# Editing a minibinder against an arrestin-like protein

The target, an arrestin-like N-terminal domain-containing protein from a Marinimicrobia bacterium: MKRLIVLILLMAGTPTAQPAPLFEIDVRLRVVNSDMLYVVVQVDNRSGRKVTELAGYITESKPKERIVSEQRIVHVHPYDPVLTDGQTTIRGYTYPFEVSMDHRFRYHISRVTFRNDNRVFAWSPSDGLIRVE

The starting binder, 89 residues long: MKEKVHIFVMIKEPNPDNPDEDLYVLYRFLLTLDEDGEVTITRAKVLESTEPIDPDVDWDAGEEIDPEESVSPEVLEIAFAAARGQFGL

The site centers on the target strand running through R28, L29, R30 and V31. The binder's first strand pairs with it through backbone hydrogen bonds. The binder's helix lies against target S34, F97, V99, R104 and F105, while a binder loop reaches target R30, Y38 and I90.

All structures and binding effects here are computed predictions, not experimental measurements. Each step edits the current lead, meaning the best design so far.

## Step 1: I7→E

If the starting design acquires I7→E, which way does binding move?

Result: Sharply downward, the prediction says.

Binder I7, on the first strand, rests against target L29. The glutamate variant has no reliable pose, plausibly because a charge is costly to bury against leucine. The edit is dropped.

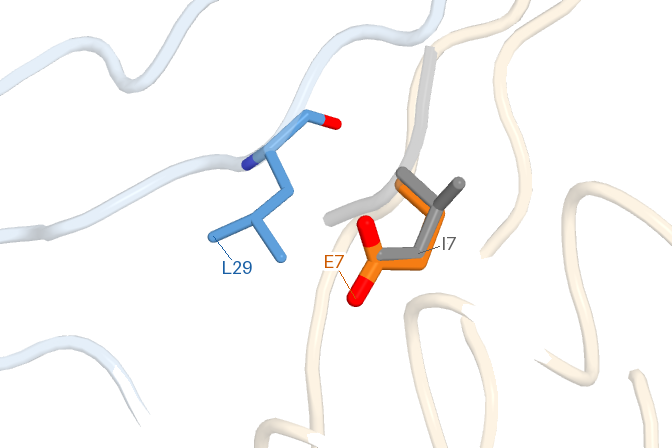
I7→E beside target L29, with the old side chain in gray, the new one in orange and target residues in blue. Each close-up shows one of several predicted models, with close polar atoms joined by dashes; the description keeps to bonds found in a majority of the models.

## Step 2: I78→R

Does binding survive I78→R intact?

Result: Yes, and it is predicted to improve.

In the binder's helix, I78 touches target V31, S34 and F97. Arginine keeps these contacts, reaches target N33 and hydrogen-bonds to its backbone. Its long hydrocarbon stem probably stands in for isoleucine while its tip adds a polar anchor. Elsewhere, binder V9 gains contact with target V31, and a backbone bond to target R30 shifts from binder P55 to I53. This becomes the current lead.

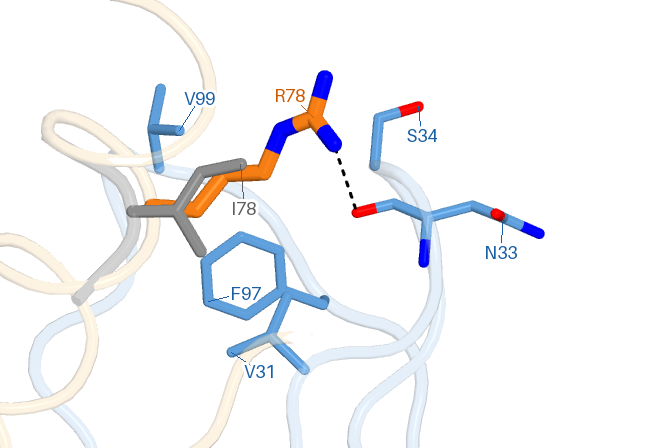
I78→R with target V31, N33, S34 and F97.

## Step 3: Q86→K

How is binding affected by Q86→K?

Result: Very negatively, according to the model.

Binder Q86, in the helix, lies against target L29 and R104 and hydrogen-bonds with R104 and the F105 backbone. With lysine, the binder cannot be placed confidently. Lysine's tip only donates hydrogen bonds and brings positive charge near R104, so it may be a poor substitute for the amide. Q86 stays.

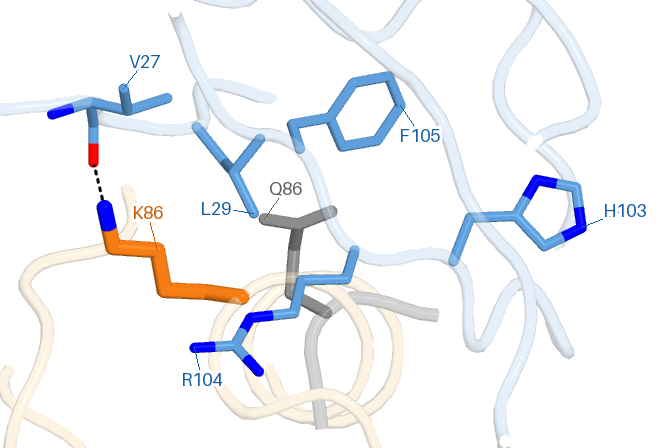
Q86→K with target L29, R104 and F105.

## Step 4: R78→F

May I ask whether R78→F loosens the binder's hold?

Result: Yes, the predicted hold is reduced.

Phenylalanine still covers target V31, S34 and F97 and adds V99, but gives up arginine's contact and hydrogen bond with target N33. Extra nonpolar contact apparently does not repay that loss. The lead keeps R78.

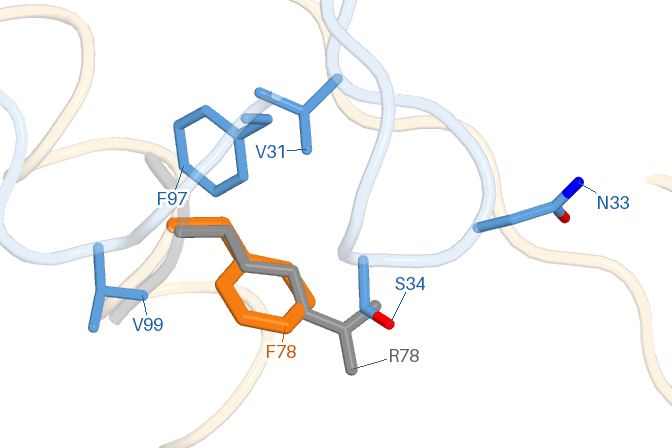
R78→F with target V31, N33, S34, F97 and V99.

## Step 5: L26→Q/A81→F

Is binding impaired by L26→Q/A81→F?

Result: Yes, the model finds it severely impaired.

Binder L26, on the second strand, leans on target R30, whereas glutamine finds no lasting partner. In the helix, A81 touches target V99, but phenylalanine meets M101 instead. Backbone bonds from binder I53 and D54 to target R30 also vanish. Lost packing or added bulk could be responsible, and neither edit is kept.

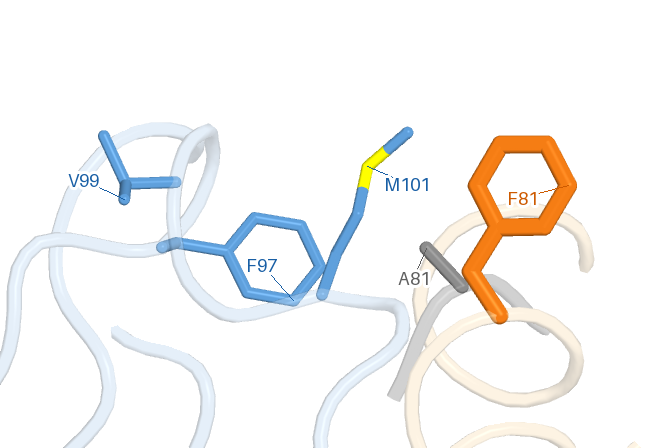
A81→F with target F97, V99 and M101.

## Step 6: G85→K

For binding, is the G85→K variant an upgrade or a downgrade?

Result: A large predicted downgrade.

Binder G85, in the helix, only grazes target D102, H103 and R104, yet the lysine variant has no trustworthy pose. Glycine may let the helix approach this loop closely, so sparse contact need not mean spare room. G85 remains.

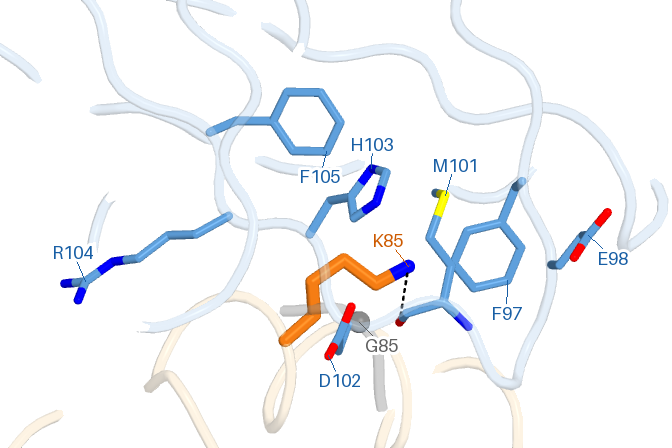
G85→K with target D102, H103, R104 and their neighbors.

## Step 7: F8→K

Suppose the current lead acquires F8→K: where does binding go?

Result: Far downward, most likely.

Binder F8 pairs its backbone with target L29 and V31 and packs against R28 and R30. The lysine variant yields no dependable complex. An aromatic ring can lie favorably against arginines, whereas lysine would probably repel them. The edit is discarded.

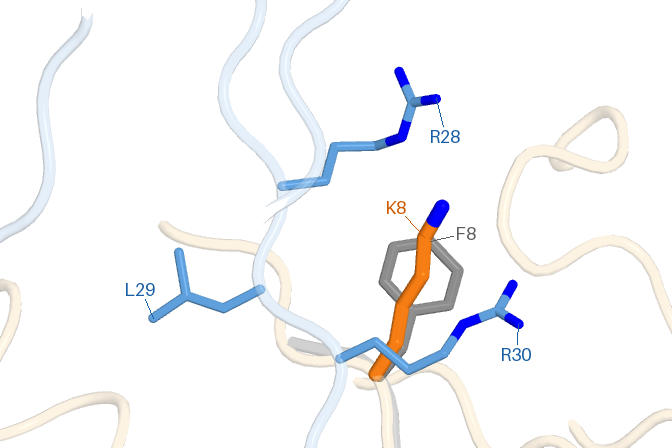
F8→K, laid onto the earlier design's pose, with target R28, L29 and R30.

## Step 8: I11→Q/R84→V

Does binding come through I11→Q/R84→V intact?

Result: No, it is predicted to weaken.

On the binder's first strand, I11 brushes target N33, as does glutamine. In the helix, R84 skims target V99, while valine makes no steady contact. These small differences do not explain the decline, and the lead is unchanged.

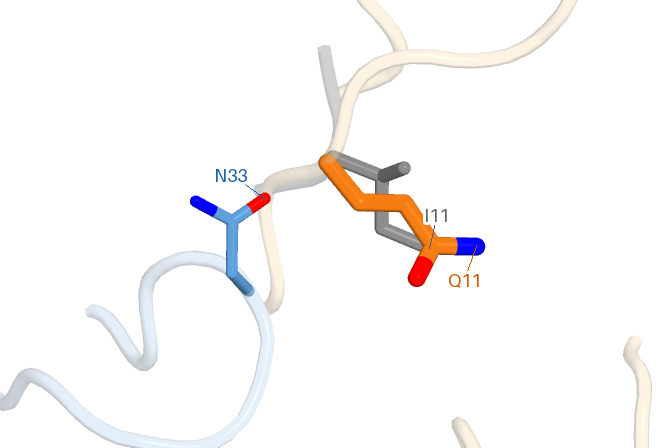
I11→Q beside target N33.

## Step 9: I7→W/P55→W

What does I7→W/P55→W do to binding?

Result: The computed effect is strongly negative.

Binder I7 sits against target L29, and P55, in the loop, against target Y38. With two tryptophans, no convincing pose emerges. Either ring might crowd the interface, and removing proline could loosen the loop, but the pair cannot separate these causes. Both edits are dropped.

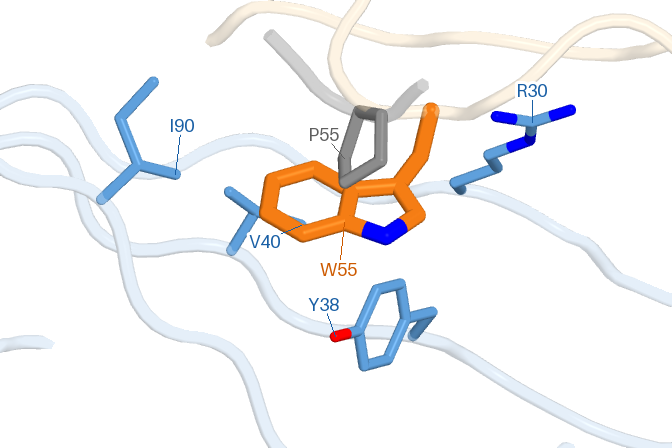
P55→W with target R30, Y38, V40 and I90.

## Step 10: R78→N/A82→I

Does R78→N/A82→I reduce how well the binder holds on?

Result: Yes, the modelled hold is greatly reduced.

Asparagine keeps target V31 and F97 and hydrogen-bonds to S34, but loses N33. One helical turn along, binder A82 lightly touches target L29, V31 and F97; isoleucine presses against all three and L37. More contact need not mean better fit: the lost anchor, crowding or both may be responsible. Neither edit carries forward.

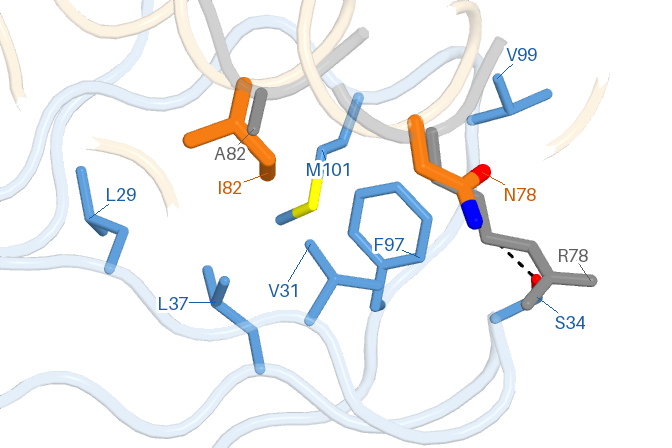
R78→N/A82→I with target L29, V31, S34, L37 and F97.

## Step 11: I7→F

Does I7→F impair binding?

Result: Yes, heavily, by prediction.

Phenylalanine preserves the hydrophobic character of binder I7, yet the model cannot settle on a pose. Taken with the glutamate and tryptophan variants, this suggests that the spot beside target L29 selects for size and shape as well as greasiness. I7 stays.

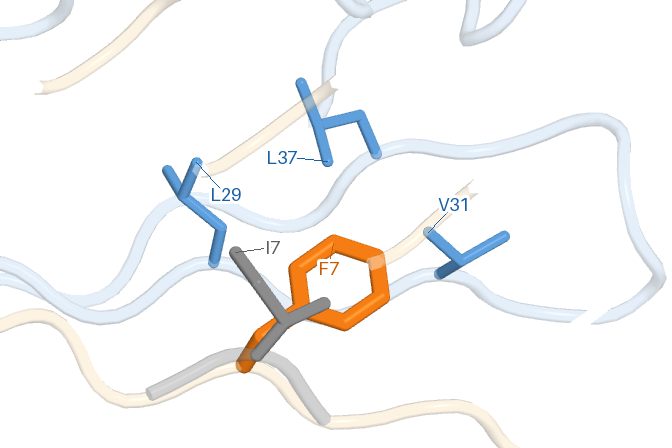
I7→F with target L29, V31 and L37.

## Step 12: Q86→F

Is Q86→F an upgrade or a downgrade for binding?

Result: A steep downgrade in the model.

As with lysine, no credible pose remains. A phenyl ring might suit target L29, but cannot reproduce glutamine's side-chain hydrogen bond to the target F105 backbone. Both substitutions point to a need for the amide's particular geometry, and the lead retains Q86.

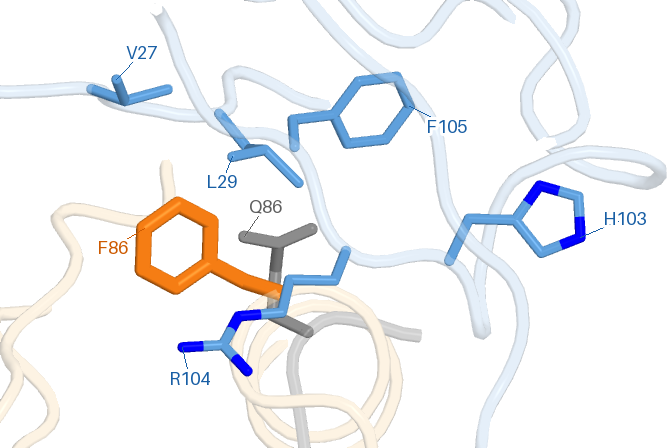
Q86→F with target L29, R104 and F105.

## Step 13: M10→E/V57→D

If the current lead takes on M10→E/V57→D, which direction does binding move?

Result: Upward, most likely.

Binder M10, on the first strand, packs against target R30 and V32. Glutamate gives up V32 but forms a salt bridge with R30, keeping the backbone bonds to target V31 and N33. In the binder loop, V57 grazes target R30, and aspartate grazes both R28 and R30. Neighboring binder D56 gains hydrogen bonds with target R28 and Y38.

Added negative charge plausibly complements the two arginines, though neither edit can claim the gain alone. Both enter the current lead.

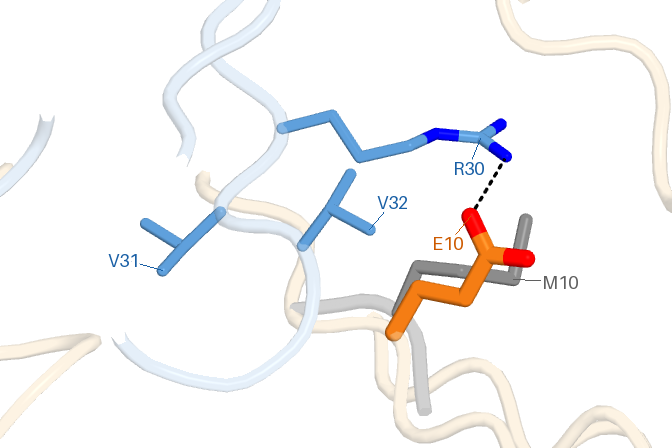
M10→E with target R30, V31 and V32.

## Step 14: P55→D/G85→R

Does binding survive P55→D/G85→R intact?

Result: No, it is expected to weaken drastically.

Binder P55 rests on target R30 and Y38. Aspartate instead makes a salt bridge with R30, a backbone bond to R28 and contact with V40. Where binder G85 had only glancing contacts, arginine meets target F97, M101 and D102 and bonds to the E98 and M101 backbones.

However, binder D56 loses its contacts with target R28, Y38 and I90, and binder D57 approaches the like-charged target D26. The new interactions may come at the cost of a displaced loop, with either edit a possible cause. The pair is dropped.

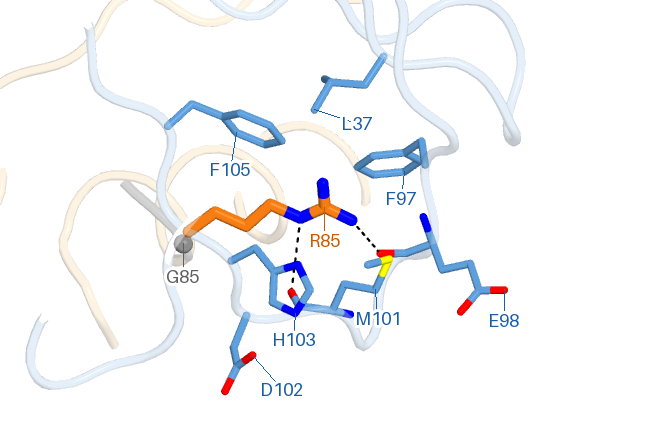
G85→R with target F97, E98, M101 and D102.

## Step 15: L26→I

How does L26→I affect binding?

Result: It doesn't, really, in the prediction.

Isoleucine touches target R30 more lightly than binder L26 does. Binder E10 gains contact with target V32, while binder D56 loses its backbone bond to target R28. The position seems to tolerate a similar hydrophobic residue, but with no clear gain, the lead keeps leucine.

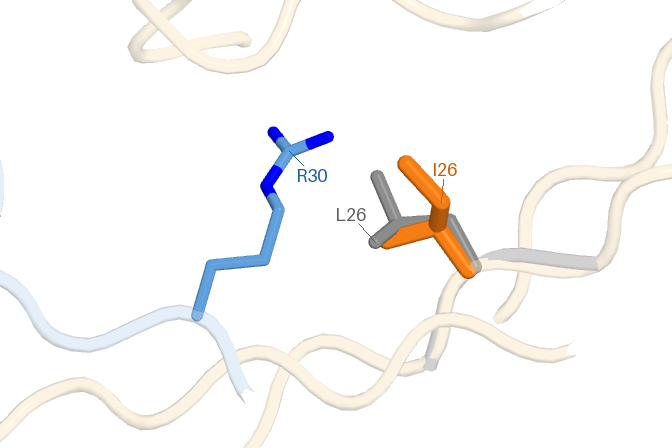
L26→I beside target R30.

## Step 16: E10→R

If you don't mind the question, does E10→R loosen the binder's hold?

Result: Yes, the computed hold is much weaker.

Arginine preserves the backbone pairing with target V31 and N33 but loses both the packing and the salt bridge with target R30. Binder D56 also loses its bond to target Y38, and binder R78 its packing against N33. Repulsion from R30 is a likely cause, consistent with neutral methionine being workable here and glutamate being part of an improvement. E10 stays.

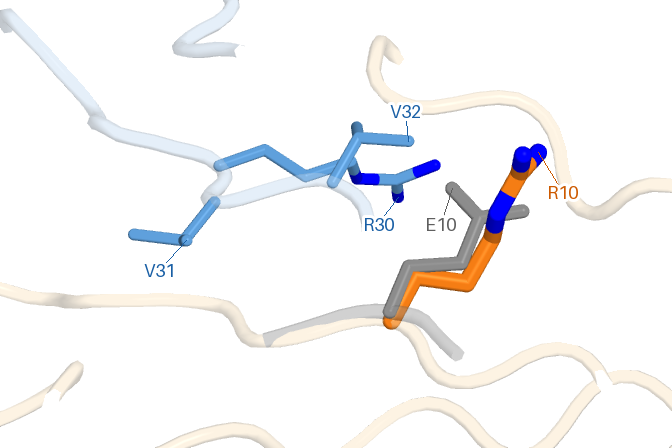
E10→R with target R30, V31 and V32.

## The final design

The best design overall comes from step 13 and carries M10→E/V57→D/I78→R. It is predicted to bind far better than the starting design, with a confidently modelled interface.

Its sequence: MKEKVHIFVEIKEPNPDNPDEDLYVLYRFLLTLDEDGEVTITRAKVLESTEPIDPDDDWDAGEEIDPEESVSPEVLERAFAAARGQFGL

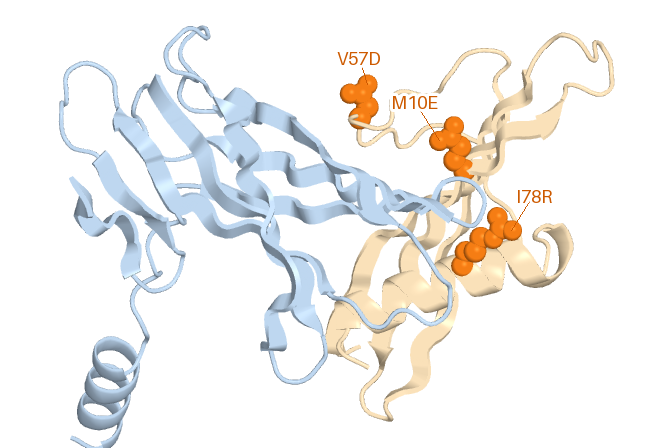
The final complex, with the target in pale blue, the binder in pale orange and side chains that differ from the start as orange spheres.

## What this target wants

The predictions favor a binder strand paired with the target backbone at L29, V31 and N33. Along it, they favor isoleucine at binder position 7 against target L29, phenylalanine at 8 against R28 and R30, and glutamate at 10 facing R30. Nearby, leucine or isoleucine serves at binder 26, and the preferred loop keeps P55 and D56 against target Y38 and I90, with D57 near the arginines.

On the binder's helix, the predictions favor arginine at 78, spanning target V31 and F97 to reach the N33 backbone, and glutamine at 86, bonding with target R104 and F105. Small residues look safest at binder 81, 82 and 85, although only 85 is tested alone.

The changes to avoid, by these predictions, are positive charge at binder 8 or 10, a charge or aromatic ring at 7, a long side chain at 85, and loss of the amide at 86. New contacts deserve caution whenever they displace existing ones.